User: A tryptophan on one strand of the target, a Streptomyces protein of peptidase inhibitor family I36, stands out in a site rich in aromatic rings. How does this nanobody meet that site?

Target: MTRRGKQGAKSWPRHRRNPRFTATKATPGLQLSCRYGYLCMDVRGTVFNYYTCGLWTVSNWWGTGPWINNQTKGTVARFYRQSGNELWRSTAYSSGTADWAPVYSLRPC

Starting nanobody: DVQLVESGGGLVQPGGSLRLSCAASESIAGTIFMAWYRQGPGEQRELVAVIAESGPIVYADSVKGRFTISRDNAKNMVYLLMSNLRPEDTAVYYCNRGGEDPWGQGTQVTVSS

Predicted starting complex, target first:
Amino acid sequence: MTRRGKQGAKSWPRHRRNPRFTATKATPGLQLSCRYGYLCMDVRGTVFNYYTCGLWTVSNWWGTGPWINNQTKGTVARFYRQSGNELWRSTAYSSGTADWAPVYSLRPC
Amino acid sequence: DVQLVESGGGLVQPGGSLRLSCAASESIAGTIFMAWYRQGPGEQRELVAVIAESGPIVYADSVKGRFTISRDNAKNMVYLLMSNLRPEDTAVYYCNRGGEDPWGQGTQVTVSS
């Protein structure tokens, strides 16, 4: 399968770029992995990975899970309660765990 | 090769509602997430809503409180219920698996007074 994509100089991995958003399945028994430049959050076994700014509303987020702010040094991710008031923030590089239930929106950068 | 067929778009007045549907040619059970994207005139395609197989949902802030994503794994369907539509919601809407090829043709939503 590695030859797919054509002969010569083409056919290059689909993950060559940094997608602005992706979700992946958490790997049981392993620490959360987060690429440089991303904000990553494990919500009930789904890891949401953000390589973009802007405000994002979340729904059906609950449970406790790890997160990593591996955005560029000094970049602040903010997490908000339903009222819109800031619940907590993280300055890159940092990591921790969070209860996702009170989080209604977030802003990676 | 999964085919995705979007439908349910149309012309609607501001404040109106539409329900978009996405039919997948293969089972979407086991797909980590399904998403809706949109592309307005002269704009880049942007993420609108995501629903993970395990249930967590994400929305772009511009549509919060107005759009609802859902999925029906038994029918291989993904839906986007749009309410309180505004002119800036005018776009071609695409359903997709993880932001990867292939893309469907999309369904046009036009909100015009």
């Amino acid at each position: 399968m590695t030859r797919r994509g054509k002969q010569g100089a083409k056919s290059w991995p689909r993950h060559r770029r940094n997608p602005r958003f992706t979700a992946t399945k958490a790997t049981p028994g392993l620490q959360l992995s987060c690429r440089y430049g991303y904000l990553c959050m494990d919500v009930r076994g789904t890891v949401f990975n953000y390589y973009t700014c802007g405000l994002w509303t979340v729904s059906n987020w609950w449970g406790t899970g790890p997160w990593i702010n591996n955005q560029t040094k000094g970049t602040v991710a903010r997490f908000y309660r339903q009222s819109g008031n800031e619940l907590w923030r993280s300055t890159a590089y940092s990591s921790g765990t969070a209860d996702w239930a009170p989080v209604y929106s977030l802003r990676p950068c | 090769d999964v085919q995705l067929v979007e439908s349910g778009g149309g012309l609607v007045q501001p404040g109106g509602s539409l329900r978009l549907s996405c039919a997948a040619s293969e089972s979407i059970a086991g797909t980590i997430f399904m998403a809706w994207y949109r592309q307005g005139p002269g704009e880049q395609r942007e993420l609108v809503a995501v629903i993970a197989e395990s249930g967590p949902i994400v929305y772009a802030d511009s549509v919060k409180g107005r759009f609802t994503i859902s999925r029906d794994n038994a029918k291989n369907m993904v839906y986007l219920l749009m309410s309180n539509l505004r002119p800036e919601d005018t776009a071609v809407y695409y359903c997709n698996r993880g932001g990867e090829d292939p893309w469907g043709q999309g369904t046009q939503v036009t909100v015009s007074s």

Model: That tryptophan is the target's Trp56. The binder's CDR2 pairs backbone to backbone with its strand and packs against target Phe48 and Trp61, while CDR1 lies along target residues 22 to 25. Numbering is sequential along each chain, not by an antibody scheme. All structures and binding changes here are computed, not measured in a lab.

User: Could valine 58 to alanine, in the binder's CDR2, cost it some grip?

Model: Yes, the predicted grip loosens. Binder Val58 packs against target Phe48, Trp56 and Trp61, whereas alanine only grazes Phe48 and a few neighbors. A lone methyl is probably too small for this aromatic patch.

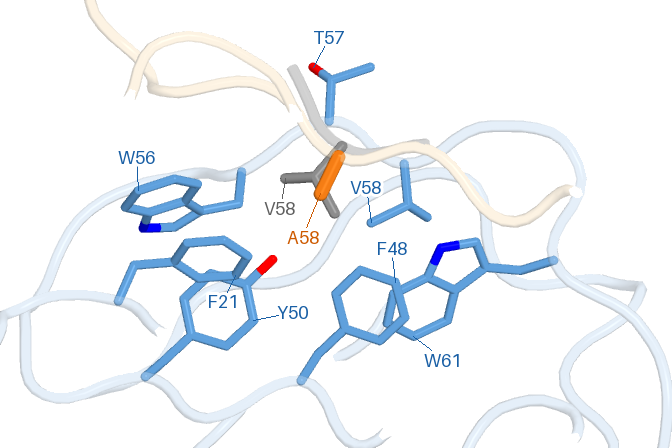
Valine 58 to alanine near target Phe48, Trp56 and Trp61, with the old side chain gray, the new one orange and target residues blue. Each close-up shows one of several predicted models, with close polar atoms joined by dashes; only those that persist from model to model count as bonds in the text.

User: Does valine 58 to threonine improve binding?

Model: No, predicted binding is far worse, and no reliable pose emerges. Threonine keeps valine's shape but swaps a methyl for a hydroxyl, which is likely costly to bury among the rings.

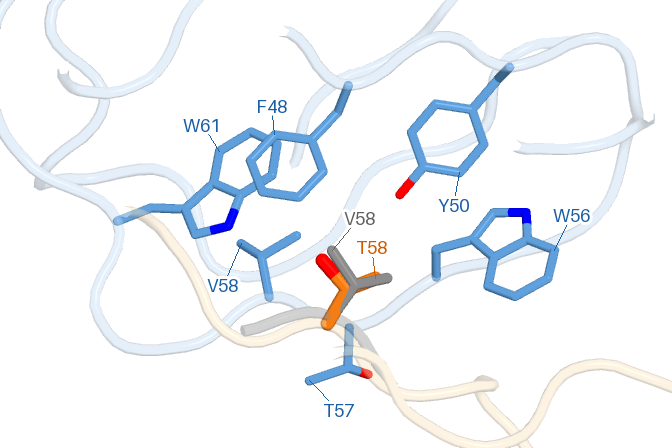
Valine 58 to threonine, overlaid on the earlier pose, with target Phe48, Trp56 and Trp61.

User: What follows from glutamate 53 to alanine in CDR2?

Model: Decline, and a steep one in the prediction, with the binder's placement left uncertain. Glu53 has no steady target contact in the working design, so the contacts don't explain this.

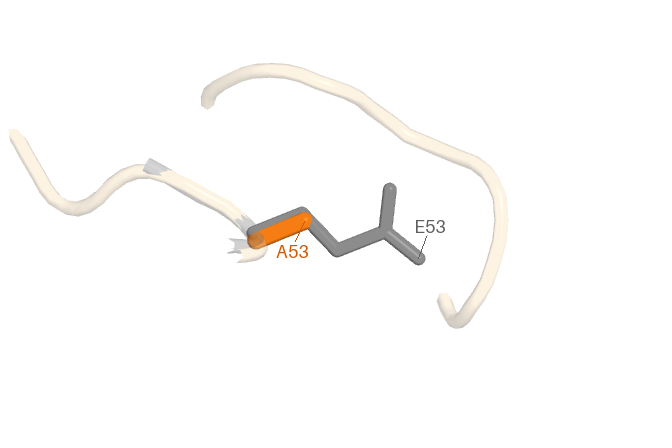
Glutamate 53 to alanine, overlaid on the earlier pose, with no target residue near enough to draw.

User: What's the verdict on its neighbor, alanine 52 to asparagine?

Model: Unfavorable: much weaker predicted binding, without a dependable pose. Binder Ala52 rests against target Thr46, where a larger, polar amide may not fit.

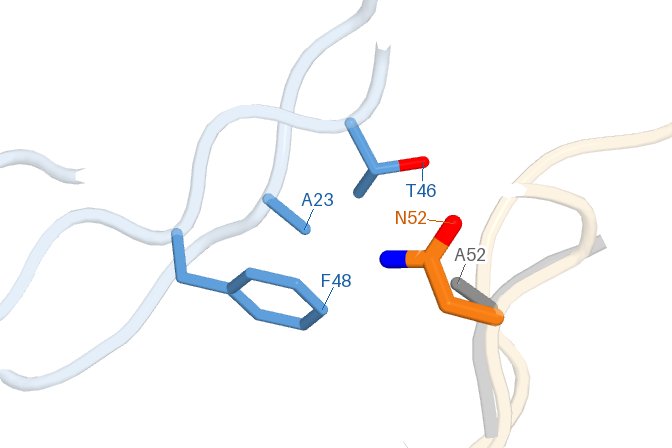
Alanine 52 to asparagine, overlaid on the earlier pose, with target Ala23, Thr46 and Phe48.

User: Does the candidate with glycine 55 to threonine gain or lose affinity?

Model: It is predicted to lose a great deal, and its position becomes unclear. Gly55, in the CDR2 turn, hydrogen-bonds through its backbone to target Asn60. A branched side chain could crowd the target or resist a bend that glycine makes easily.

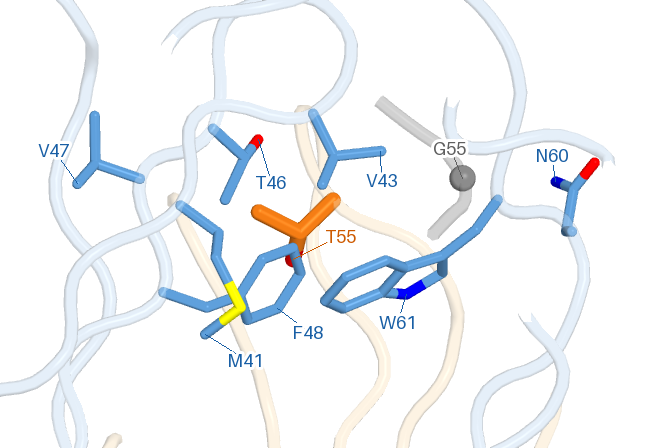
Glycine 55 to threonine, overlaid on the earlier pose, with target Val43, Phe48, Asn60 and Trp61.

User: Could tyrosine 59 to leucine, at the end of CDR2, weaken the hold?

Model: No, the predicted hold stays about the same. Both residues make a backbone hydrogen bond with the backbone of target Thr57, which suggests the ring matters little. Binder Asp61 adds a hydrogen bond to Thr57, to no clear benefit. The starting sequence remains the working design.

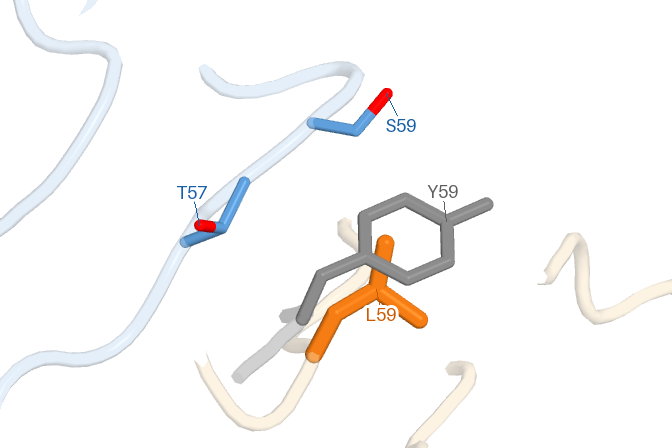
Tyrosine 59 to leucine beside target Thr57 and Ser59.

User: Does proline 56 to lysine, in CDR2, help binding?

Model: No, it makes predicted binding much worse, leaving no trustworthy pose. Binder Pro56 nestles against target Val43, Arg44 and Phe48. Lysine gives up the compact ring that probably shapes the turn, and brings a positive charge near Arg44.

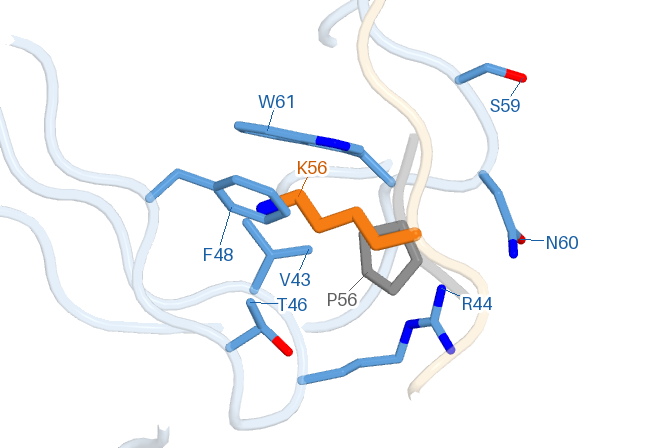
Proline 56 to lysine, overlaid on the earlier pose, with target Val43, Arg44 and Phe48.

User: How would you sum up isoleucine 32 to valine, in CDR1?

Model: Improvement, by the prediction. Ile32 touches target Thr24 and Lys25; valine keeps both and adds Ala23. Binder Glu53 also gains a salt bridge with Lys25. The shorter side chain may let the loops settle closer. This candidate becomes the working design.

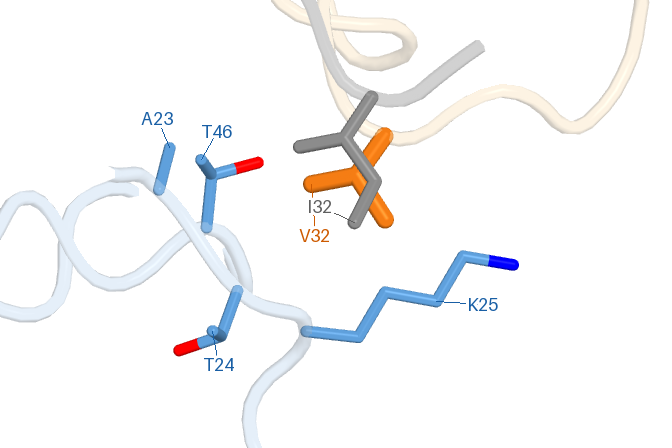
Isoleucine 32 to valine beside target Ala23, Thr24 and Lys25.

User: What's the verdict on valine 32 to aspartate?

Model: Unfavorable: weaker computed binding. Aspartate keeps only the contact with target Lys25, dropping Ala23 and Thr24, and binder Phe33 loses target Phe21. An opposite charge beside the lysine apparently cannot replace nonpolar packing.

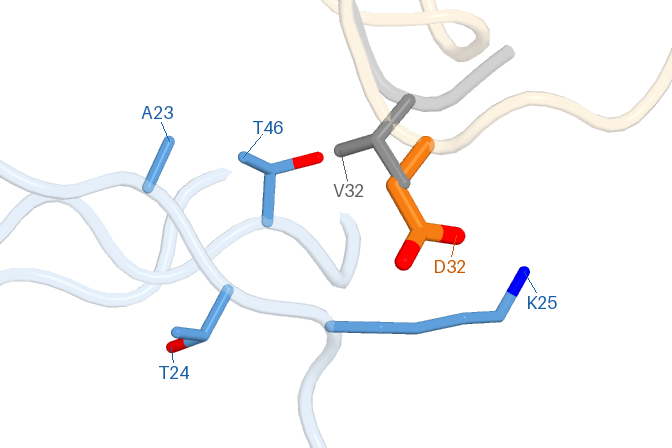
Valine 32 to aspartate beside target Ala23, Thr24 and Lys25.

User: Does affinity rise or fall with valine 58 to aspartate?

Model: Predicted affinity falls sharply, and the binder finds no convincing pose. A carboxylate would shed its water to sit among target Phe48, Trp56 and Trp61. Together with alanine and threonine, this suggests the spot needs nonpolar bulk.

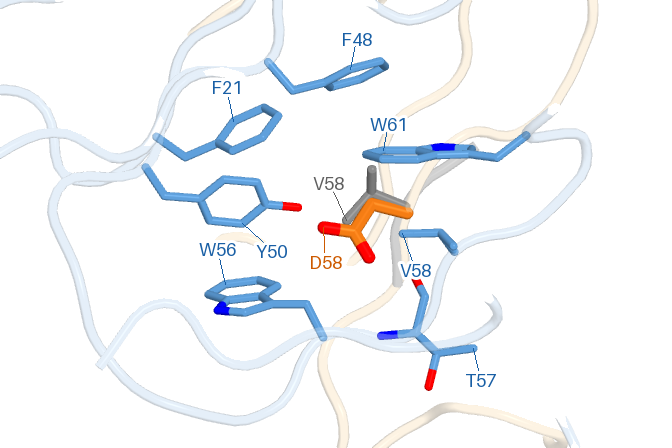
Valine 58 to aspartate, overlaid on the earlier pose, with target Phe48, Trp56 and Trp61.

User: Could glutamate 53 to glutamine loosen the grip?

Model: Yes, the modelled grip loosens greatly, and the pose is uncertain. Glu53 now pairs with target Lys25, and neutral glutamine cannot make that salt bridge. Yet alanine also fares badly without a steady bridge to lose, so the charge may matter more broadly.

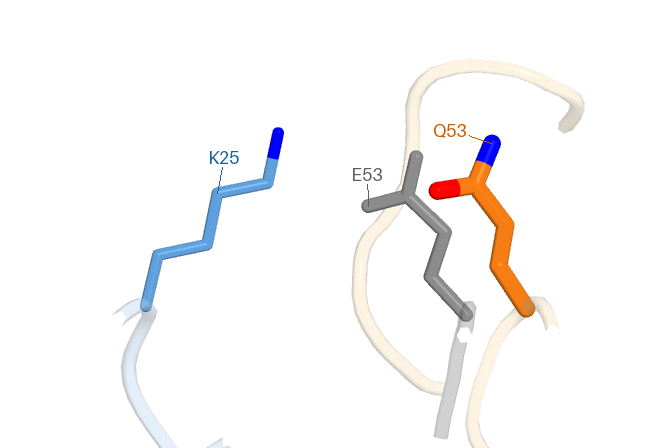
Glutamate 53 to glutamine, overlaid on the earlier pose, with target Lys25.

User: Does proline 56 to aspartate improve binding?

Model: No, predicted binding is far worse, with no reliable placement. Aspartate could in principle attract target Arg44, but both charges fare poorly here. Losing proline's shape and its packing on target Val43 and Phe48 is the likelier cause.

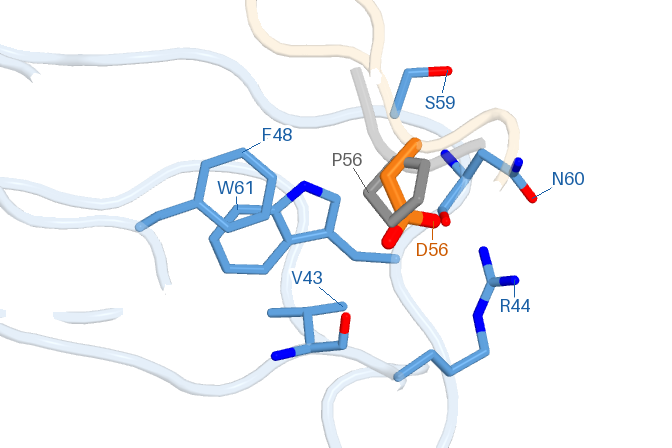
Proline 56 to aspartate, overlaid on the earlier pose, with target Val43, Arg44 and Phe48.

User: What does alanine 52 to glycine bring?

Model: Decline, as modelled. Glycine only brushes target Thr46. In CDR1, Val32 loses target Ala23, and Phe33 loses Phe21 and Thr22. Binder Ser54 gains a hydrogen bond to the target Arg44 backbone and binder Val58 reaches Phe21, without making up the loss. Alanine's methyl seems the right size to seat the binder.

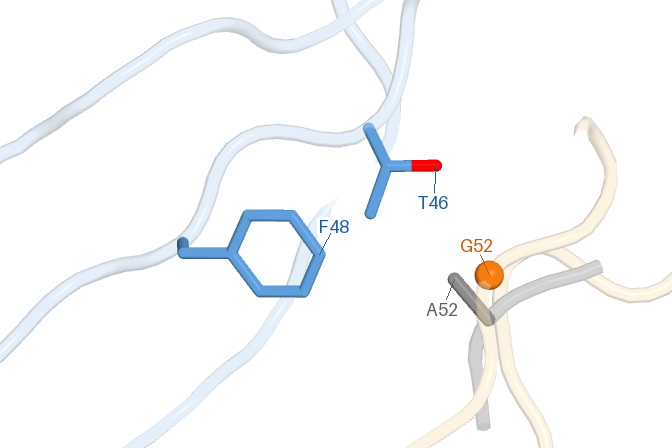
Alanine 52 to glycine beside target Thr46 and Phe48.

User: And the verdict on glutamate 53 to arginine?

Model: Unfavorable: far weaker predicted binding and no settled pose. The edit replaces the salt-bridge partner of target Lys25 with a like charge. Repulsion may contribute, but neutral replacements suffer too, pointing to the loss of glutamate itself.

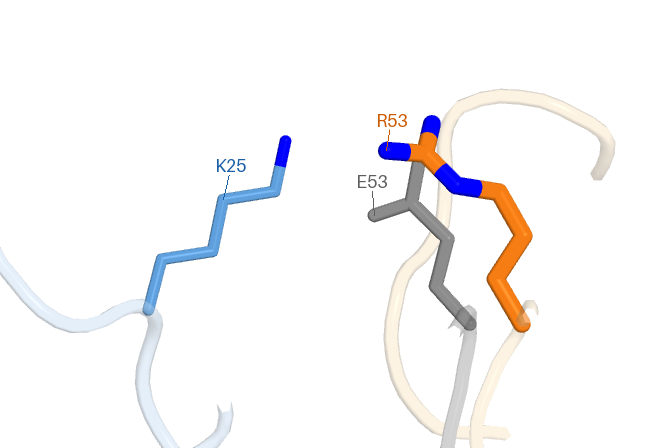
Glutamate 53 to arginine, overlaid on the earlier pose, with target Lys25.

User: Does isoleucine 57 to methionine, in CDR2, gain or lose affinity?

Model: It gains predicted affinity and joins Val32 in the working design. Like isoleucine, methionine packs on target Ser59 and makes backbone hydrogen bonds to Ser59 and Trp61. The unchanged contacts don't explain the gain, though a flexible, unbranched chain might fit more comfortably.

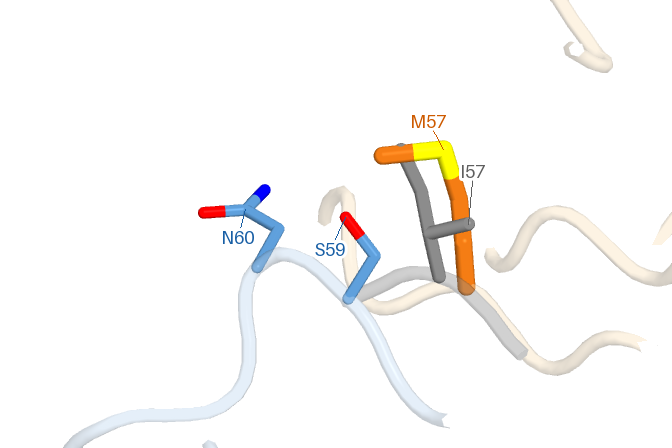
Isoleucine 57 to methionine beside target Ser59 and Asn60.

User: Could proline 56 to leucine cost some grip?

Model: Yes, a great deal in the prediction. Leucine keeps target Val43 and Phe48 and reaches Asn60 and Trp61, but loses Arg44. Binder Ala52 also leaves target Thr46, and Ser54 loses its backbone hydrogen bond to Arg44. Being nonpolar appears insufficient: proline probably holds the turn in place.

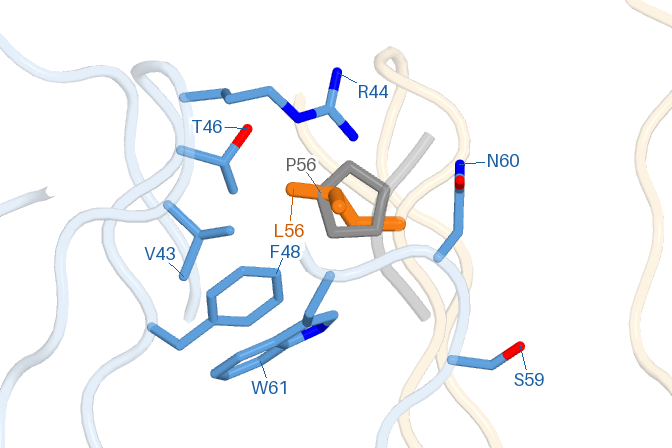
Proline 56 to leucine among target Val43, Arg44, Phe48, Asn60 and Trp61.

User: Does phenylalanine 33 to tryptophan, in CDR1, improve binding?

Model: Yes, predicted binding improves, and the working design takes this edit. Tryptophan retains the packing on target Phe21, Thr22 and Ala23 and adds a hydrogen bond to the Ala23 backbone. Its ring NH, which phenylalanine lacks, plausibly supplies that bond. Binder Val32 loses touch with target Lys25, evidently a tolerable cost.

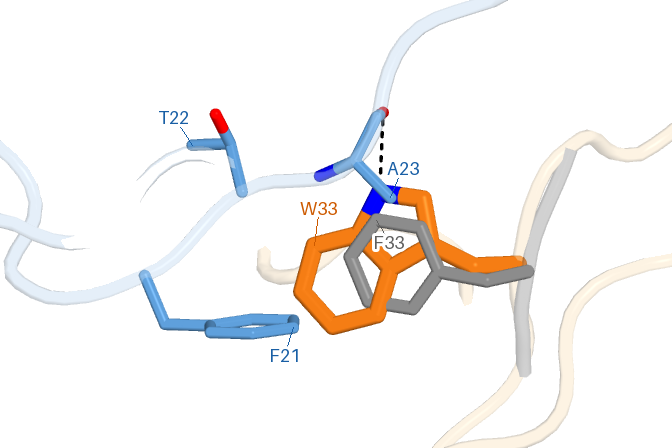
Phenylalanine 33 to tryptophan beside target Phe21, Thr22 and Ala23.

User: What comes of valine 50 to leucine, in CDR2?

Model: Decline, predicted to be large. Val50 packs on target Phe21, and leucine touches both Phe21 and Phe48. The contacts alone don't explain the drop; the extra bulk may wedge the surfaces apart. Valine stays.

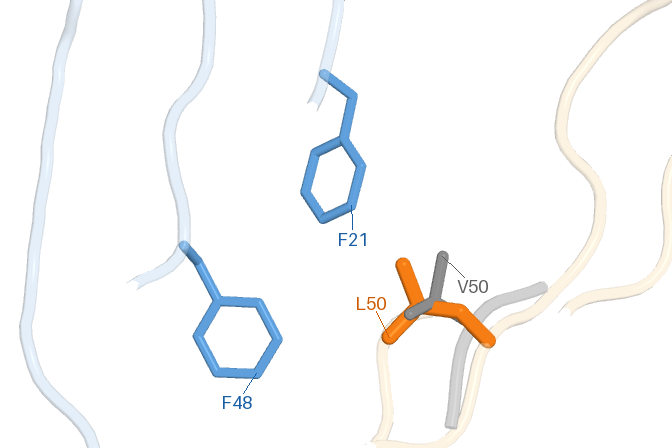
Valine 50 to leucine beside target Phe21 and Phe48.

User: Which design comes out best overall?

Model: The one carrying isoleucine 32 to valine, isoleucine 57 to methionine and phenylalanine 33 to tryptophan. It is predicted to bind far better than the start, with a confidently modelled interface.

Final nanobody: DVQLVESGGGLVQPGGSLRLSCAASESIAGTVWMAWYRQGPGEQRELVAVIAESGPMVYADSVKGRFTISRDNAKNMVYLLMSNLRPEDTAVYYCNRGGEDPWGQGTQVTVSS

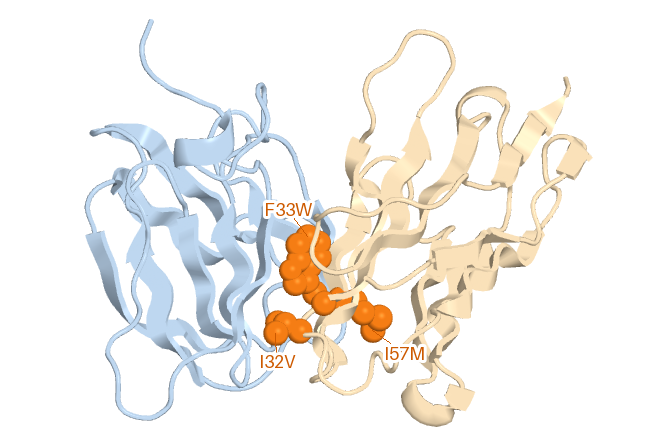
The final complex, with the target pale blue, the binder pale orange and side chains that differ from the start as orange spheres.

User: What does this target want from a binder?

Model: The predictions favor a CDR2 that pairs with the target's strand through the backbones of binder residues 57, 59 and 61. Methionine is preferred to isoleucine at 57, while 59 accepts tyrosine or leucine. The target's aromatic patch suits closely fitted nonpolar groups: binder Val58 against Phe48, Trp56 and Trp61, and Val50 against Phe21.

They also favor keeping the binder's turn intact, with small Ala52, Gly55 and rigid Pro56. Glu53 belongs there too, although its salt bridge is not a steady contact in the final model. In CDR1, they favor compact, nonpolar valine at 32 and tryptophan at 33, which both packs and hydrogen-bonds.

On the binder, they argue against polar or undersized residues at 58, aspartate at 32, extra bulk at 50, 52 or 55, glycine at 52, and replacing Pro56 or Glu53.